The target is a bacterial endonuclease domain-containing protein: MTPAEKLLWQEVRANKLGVRFRRQQIIAGFIVDFYCHKAALVVEVDGDIHDLQPEEDARREKVLSALGLRIVRFRNDEVVRNLSAVVRRIRKPVS

The starting binder is a nanobody, numbered sequentially along its chain: EVQLVESGGGVVQPGGSLRLSCAASGFTLSRYAMYWYRQAAGIERELIASIYRDGDTDYVDSVKGRFTISRDNSENTMYLQMNSLRAEDTGLYYCAKPNSDFPNVISYSPDYNYWGQGTLVTVSS

In silico complex, binder last:
Amino acid sequence: MTPAEKLLWQEVRANKLGVRFRRQQIIAGFIVDFYCHKAALVVEVDGDIHDLQPEEDARREKVLSALGLRIVRFRNDEVVRNLSAVVRRIRKPVS
Amino acid sequence: EVQLVESGGGVVQPGGSLRLSCAASGFTLSRYAMYWYRQAAGIERELIASIYRDGDTDYVDSVKGRFTISRDNSENTMYLQMNSLRAEDTGLYYCAKPNSDFPNVISYSPDYNYWGQGTLVTVSS
Repeated sequence: MTPAEKLLWQEVRANKLGVRFRRQQIIAGFIVDFYCHKAALVVEVDGDIHDLQPEEDARREKVLSALGLRIVRFRNDEVVRNLSAVVRRIRKPVS
Repeated sequence: EVQLVESGGGVVQPGGSLRLSCAASGFTLSRYAMYWYRQAAGIERELIASIYRDGDTDYVDSVKGRFTISRDNSENTMYLQMNSLRAEDTGLYYCAKPNSDFPNVISYSPDYNYWGQGTLVTVSS
């Protein structure tokens, strides 16, 4: 896990948001960073913009969306720089 | 082609009001989460308001109770009503749309948005 993923995990683990999150969950052949089954929510923390793969990202989003999942995306620097805001934005869809 | 055009900025006194508009083309605005950001001189763009597909809204604490995000689906236009303006509200205001083709994707990163050109709001006495 990246430093950003470690920081976010500390905030969502152990039902801290009132719901269970799993990390590195396999869904339809994709490994998602964080997953809340009860809220049907996937949270992704993406690295450098130069590592983005638009075609693969679109296929992944299509498959996960077809399963009824919501996808919330953050960058590593958002998580590190403004963790409280990231947690607030995750708490809204899980509540 | 996705395009976003902001308007309605101007010079206003503290305590005044302005209404910003974001005219969207190339997509149906109400199918996506949409955002307002602002950028003061020397500071990174800050997300200030969100409106989601279901019409639910969210605001940062510094504008909550003073700003209202809304949309008019028949005009394919989003608005930001800004009341009780303060000097710290001065900045360039942008509307934004997630660059995903899938409406259930929400992105808060500046790198994942289509942007308008911005409209300047100056609050000065």

Every structure and effect described here comes from a computed prediction of the interface, and none has been measured.

## Mutant 1: Y112L

In the starting design, our first baseline, CDR3 residue Y112 hydrogen-bonds to target D46 and packs against D46, L52, R73 and R75. According to the prediction, the Y112L mutant binds worse than the baseline. It has no reliable pose to inspect, but leucine presumably cannot replace what tyrosine supplies in this background.

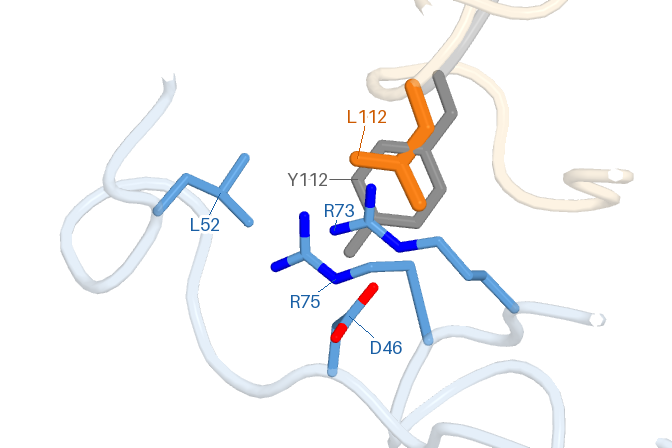
Y112L, with the old side chain in gray, the new one in orange, and target D46, L52, R73 and R75 in blue. In every panel, a dashed line is a polar contact in that particular model; only those that persist from model to model count as bonds in the text.

## Mutant 2: Y108L, S109T, Y112H

Y112 now changes along with Y108, which rests on target V72, F74 and R89, and S109, which touches target R75. Here the upshot is weaker predicted binding. The placement is uncertain; shrinking both tyrosines may cost packing, but the mutations cannot be separated.

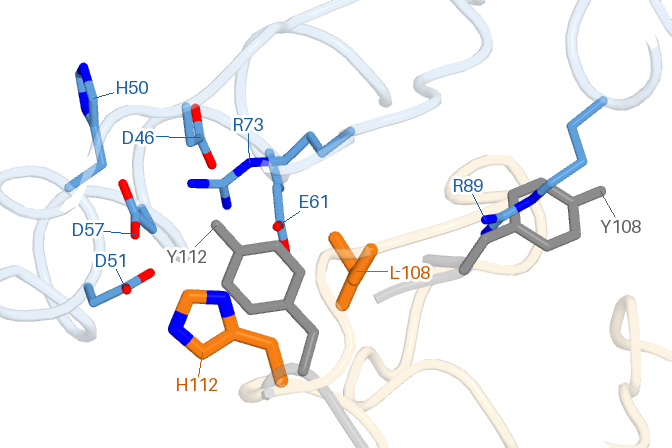
Y112H and Y108L, shown with target residues including D46, R73 and R89.

## Mutant 3: N99R, S109N

In CDR3, N99 has no stable target contact, while S109 lies against target R75. The pair makes the nanobody bind far better in the prediction, and it becomes the baseline.

R99 also finds no steady partner, but N109 hydrogen-bonds to target D46 and packs against D46, F74 and R75. Target R75 gains packing from binder P110 and a salt bridge from framework E44, which also comes near the like-charged target D77. Binder Y52 and D58 lose their packing on target K92, as does binder I106 on target V72. The longer amide reaching D46 is a plausible explanation, though R99 may contribute indirectly.

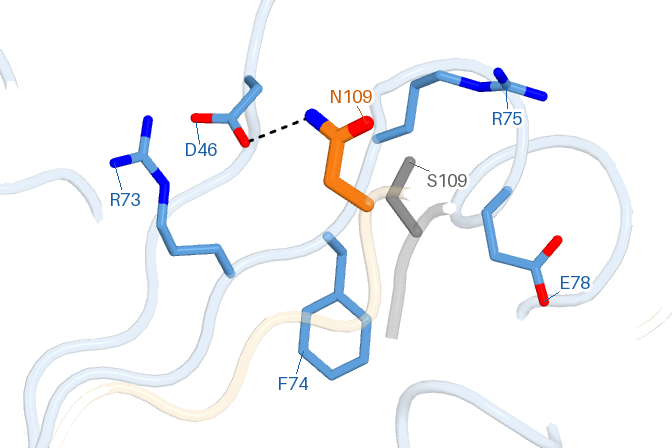
S109N beside target D46, R73, F74, R75 and E78.

## Mutant 4: N109S, D111Y, Y112K

Binder N109 hydrogen-bonds to target D46, and D111 forms a salt bridge with target R75. Y112 now packs against target D46, L52 and R73 and hydrogen-bonds to D57 and R73. Together these mutations greatly weaken predicted binding. No dependable pose emerges, but removing an acid and adding a lysine near the target's arginines is probably unfavorable.

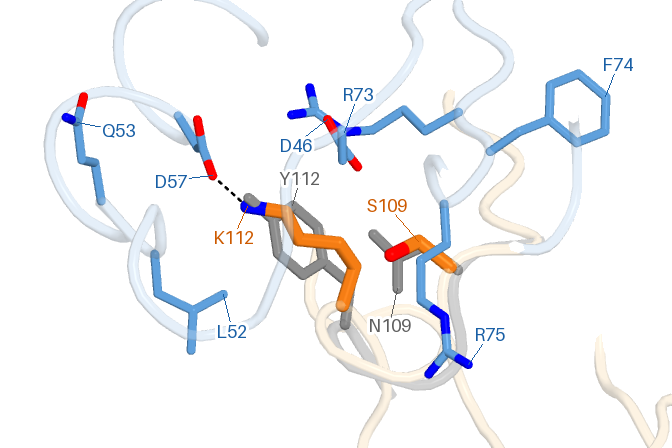
Y112K and N109S near target D46, L52, D57, R73 and R75.

## Mutant 5: Y52F, F102H, Y112L

Y52 in CDR2 only grazes target K92, F102 lies on the target helix at E61 and K62, and Y112 contacts target D46, L52, D57 and R73. The prediction has this mutant binding better than the baseline, so all three mutations carry forward.

F52 still grazes K92, H102 extends the helix contact to S65, and L112 packs only against R73. Binder N104 loses its contacts with target S65 and the L69 backbone. Y112L was unfavorable in the starting design, so either its companions outweigh the cost, or the tyrosine matters less once N109 engages D46.

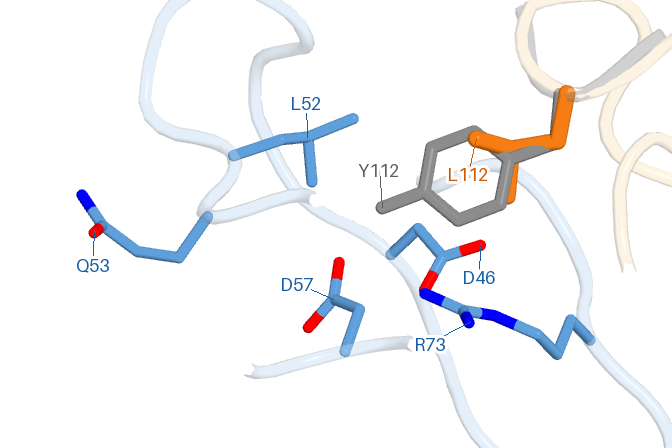
Y112L with target D46, L52, Q53, D57 and R73.

## Mutant 6: D58E, V105F, D111F

Binder D58 pairs with target R88, V105 sits against target E61 and I71, and D111 touches target I49 while pairing with R75. What comes out is far weaker predicted binding, without a trustworthy pose. A ring may be too bulky at 105, and phenylalanine at 111 cannot form the salt bridge.

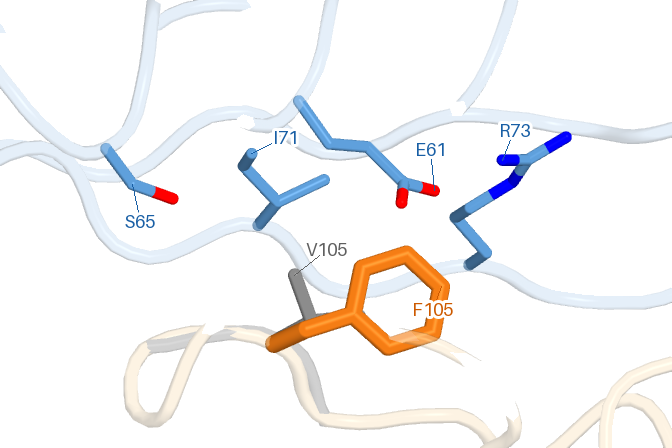
V105F among target E61, S65, I71 and R73.

## Mutant 7: F52E

Binder F52 makes only glancing contact with target K92. Glutamate here makes the nanobody bind worse in the model. Although an acid could in principle pair with that lysine, E52 holds no steady target contact. Binder N109 gains a backbone hydrogen bond with target R73, so the contacts do not readily explain the decline.

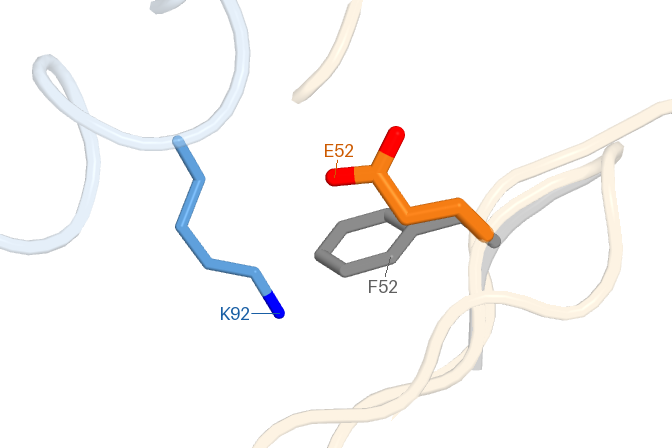
F52E and target K92.

## Mutant 8: N113L

N113, late in CDR3, has no persistent contact with the target. N113L strengthens predicted binding and joins the baseline. The leucine has no steady partner either, but binder N104 regains its hydrogen bond to the target L69 backbone, and N109 picks up packing against target D46. The effect may be indirect, through the way the loop sits.

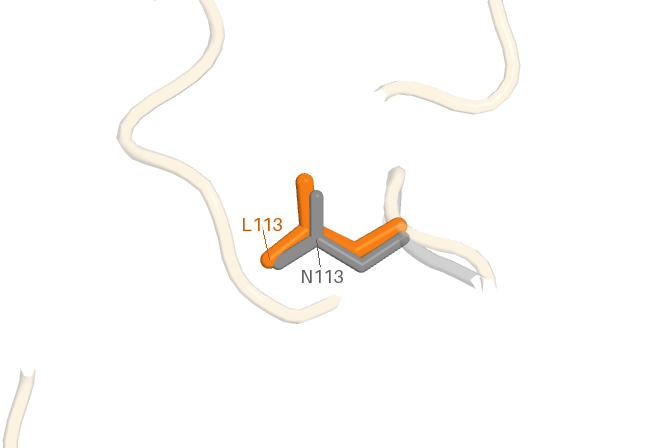
N113L, with no target residue near enough to draw.

## Mutant 9: D56N, D58I, Y108P

The CDR2 acids D56 and D58 pair with target K92 and R88, respectively. Binder Y108 covers target V72, F74 and R89 and makes a backbone hydrogen bond with R73. By the prediction, this mutant binds far worse than the baseline. It cannot be placed reliably, plausibly because both charges are gone and proline, lacking a backbone NH, suits strand pairing poorly.

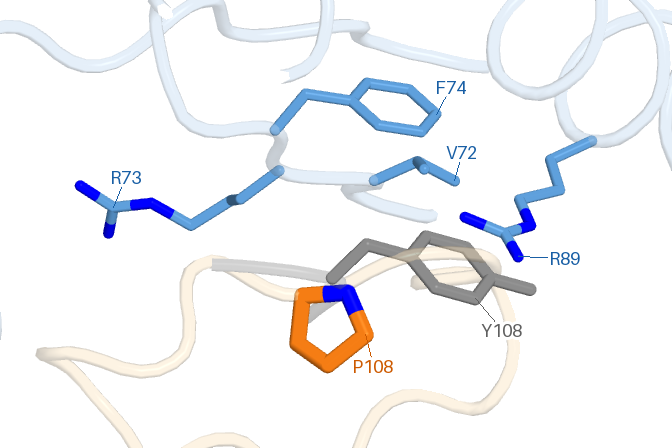
Y108P laid onto the earlier design's pose, with target V72, R73, F74 and R89.

## Mutant 10: N109D

Binder N109 hydrogen-bonds to target D46 and packs against D46 and R75. The result this time is poorer predicted binding. D109 keeps the packing but trades the hydrogen bond for a negative charge beside D46. Since the shape hardly changes, repulsion and the missing donor are the likely causes.

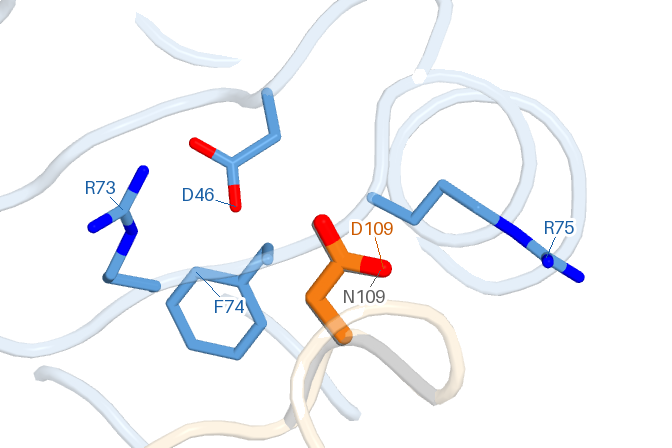
N109D next to target D46, R73, F74 and R75.

## Mutant 11: V105A

Binder V105 packs between target E61, on the helix, and I71, on the strand. Trimming it to alanine makes predicted binding far worse. A105 scarcely reaches either residue, and binder N104 loses its hydrogen bond to the target L69 backbone. Valine's methyl groups probably fill this space and steady the neighboring loop.

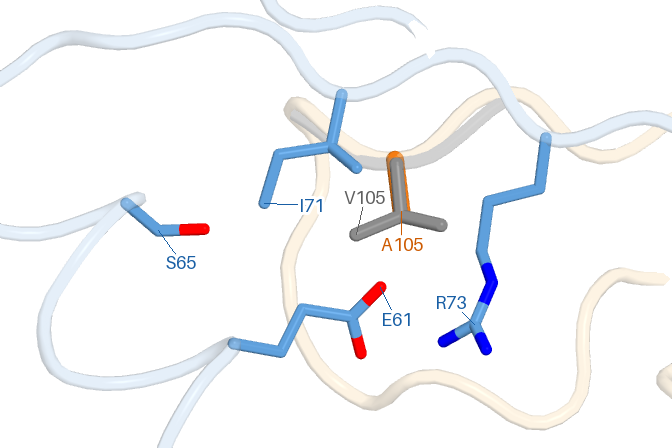
V105A with target E61, S65, I71 and R73.

## Mutant 12: Y108F

Binder Y108 lies against target V72, F74 and R89, its backbone paired with R73. Removing the hydroxyl weakens computed binding. F108 retains all those contacts, so they leave the preference for tyrosine unexplained.

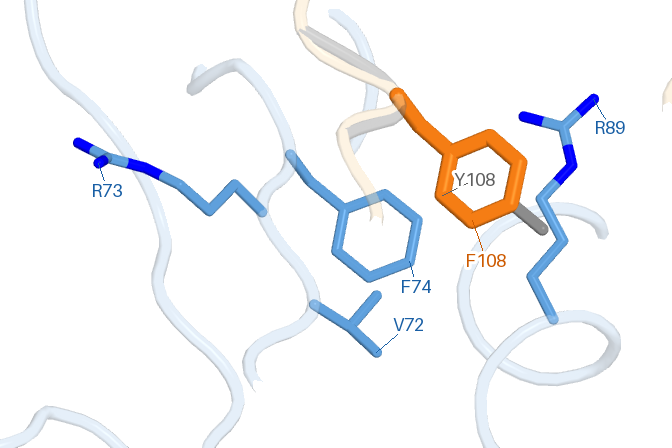
Y108F against target V72, R73, F74 and R89.

## Mutant 13: L112F

Binder L112 touches only target R73. According to the prediction, L112F binds worse than the baseline. Yet the ring keeps R73 and also reaches target D46, I49 and L52. Broader contact need not mean a better fit, and these contacts do not reveal the cost.

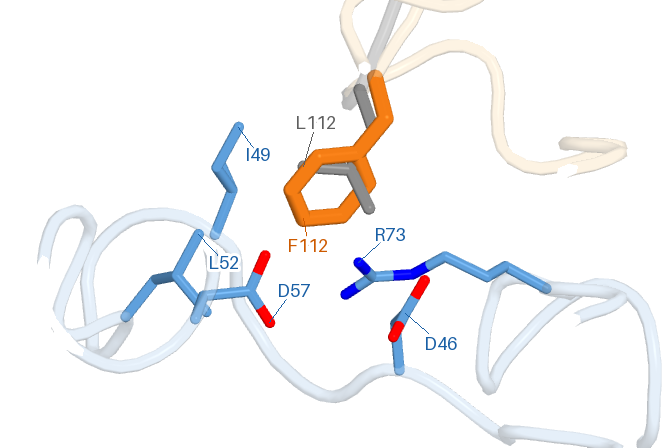
L112F amid target D46, I49, L52, D57 and R73.

## Mutant 14: T57Q, S100K, D111W

The backbone of binder T57 hydrogen-bonds to target K92, S100 hydrogen-bonds to target E61, and D111 engages target I49 and R75. The verdict here is far weaker predicted binding, with no convincing pose. Losing the R75 salt bridge is one candidate cause, and the added bulk at all three positions is another.

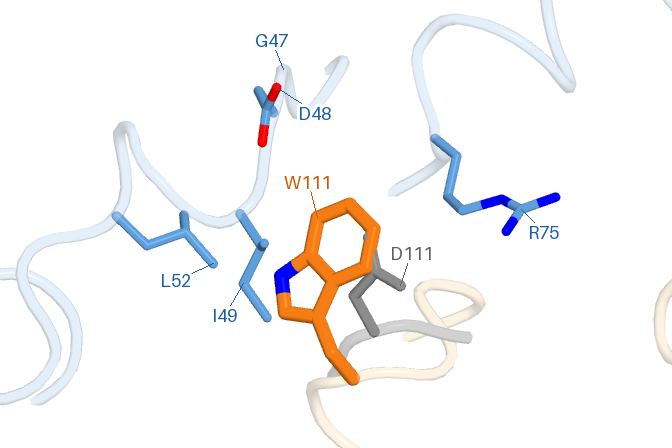
D111W near target G47, D48, I49, L52 and R75.

## Mutant 15: N104D

Binder N104 packs against target S65 and R70, hydrogen-bonds to the L69 backbone, and pairs its own backbone with I71. Aspartate makes the modelled binding worse. D104 keeps R70 and I71 but loses S65 and L69, probably because a carboxylate cannot donate a hydrogen bond to a backbone carbonyl as the amide can.

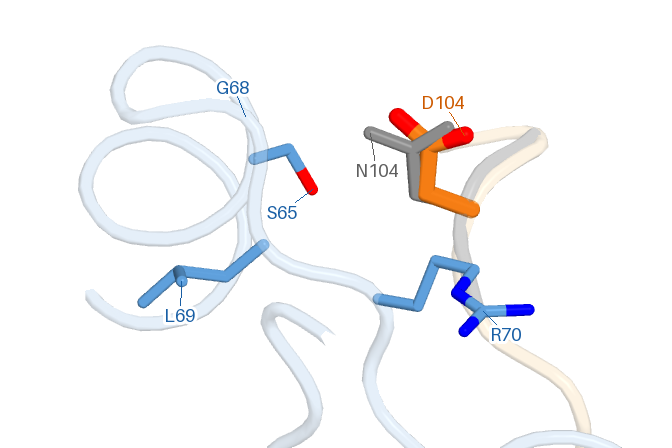
N104D alongside target S65, G68, L69 and R70.

## Mutant 16: N109S, P110E, D111K

All three binder residues contact target R75, with N109 also bonding to target D46 and D111 touching target I49. These mutations sharply weaken predicted binding and leave the pose unresolved. Reversing the charge at 111 could repel R75, while losing the amide and the rigid proline could loosen the loop.

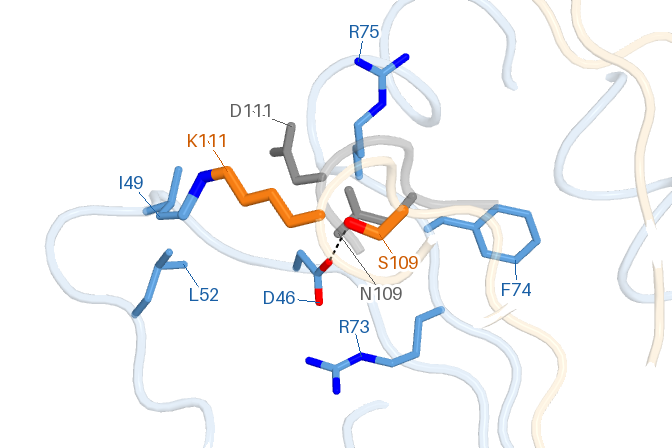
N109S and D111K with target residues including D46, I49 and R75.

## Mutant 17: H102D, N104W, Y108Q

Binder H102 rests on target E61, K62 and S65, N104 contacts target S65 and L69 through I71, and Y108 covers target V72, F74 and R89. The prediction puts this mutant's binding far below the baseline's. Without a reliable pose, the suspects are an acid near E61, an oversized residue at 104 and the lost ring at 108.

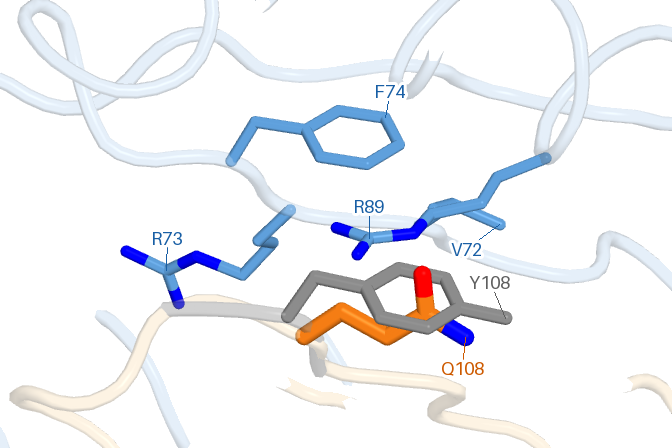
Y108Q beside target V72, R73, F74 and R89.

## Mutant 18: S100E, Y108T, D111I

Binder S100 hydrogen-bonds to target E61, Y108 sits on target V72, F74 and R89, and D111 meets target I49 and R75. The upshot is much weaker predicted binding, and the placement is uncertain. E100 may repel E61, while the other mutations remove an aromatic ring and a salt bridge.

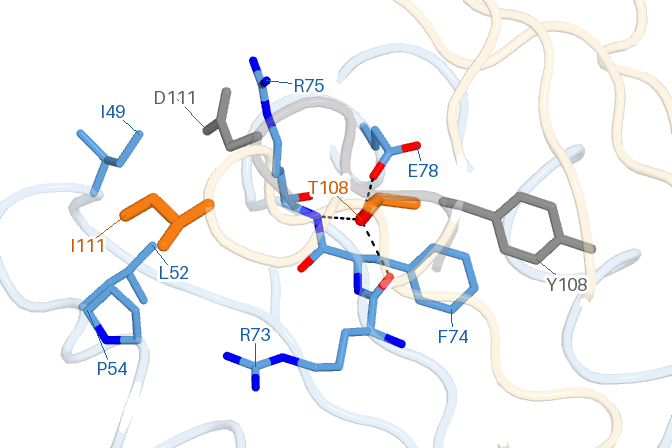
Y108T and D111I with target residues including I49, R73, F74 and R75.

## The best design and what the target favors

The best design is mutant 8, which carries Y52F, N99R, F102H, S109N, Y112L and N113L. Its interface is modelled with confidence, and it is predicted to bind far better than the start.

Its sequence is: EVQLVESGGGVVQPGGSLRLSCAASGFTLSRYAMYWYRQAAGIERELIASIFRDGDTDYVDSVKGRFTISRDNSENTMYLQMNSLRAEDTGLYYCAKPRSDHPNVISYNPDLLYWGQGTLVTVSS

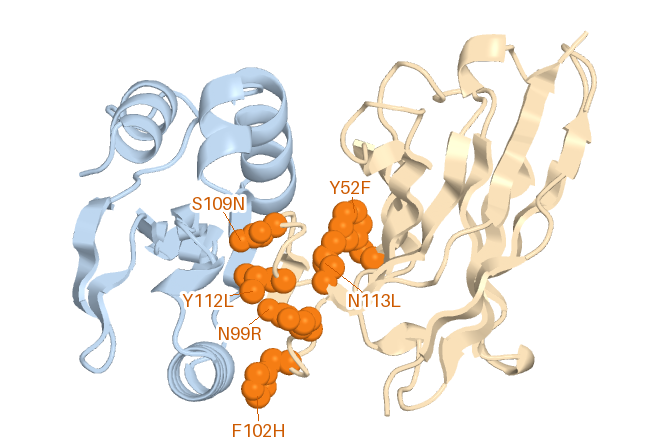
The whole final complex, with the target pale blue, the binder pale orange and the side chains that differ from the start as orange spheres.

The predictions favor a CDR3 that runs along the target strand, pairing the backbones of binder N104, I106 and Y108 with target I71 and R73. Single mutations support valine over alanine at 105, tyrosine over phenylalanine at 108, and asparagine over aspartate at 104 and 109, where amides can donate to the target's L69 backbone and D46. In the later designs, leucine is preferred to phenylalanine at 112 and to asparagine at 113. Binder S100 and H102 meet the target helix with polar side chains, though their separate value is untested.

Around this core, binder acids E44, D56, D58 and D111 pair with target R81, K92, R88 and R75, respectively. Every mutant lacking D111 is predicted to bind far worse, although each carries other mutations too. The predictions thus favor keeping those acids and the backbone pairing, while avoiding new acids at 52, 104 or 109 and a smaller side chain at 105.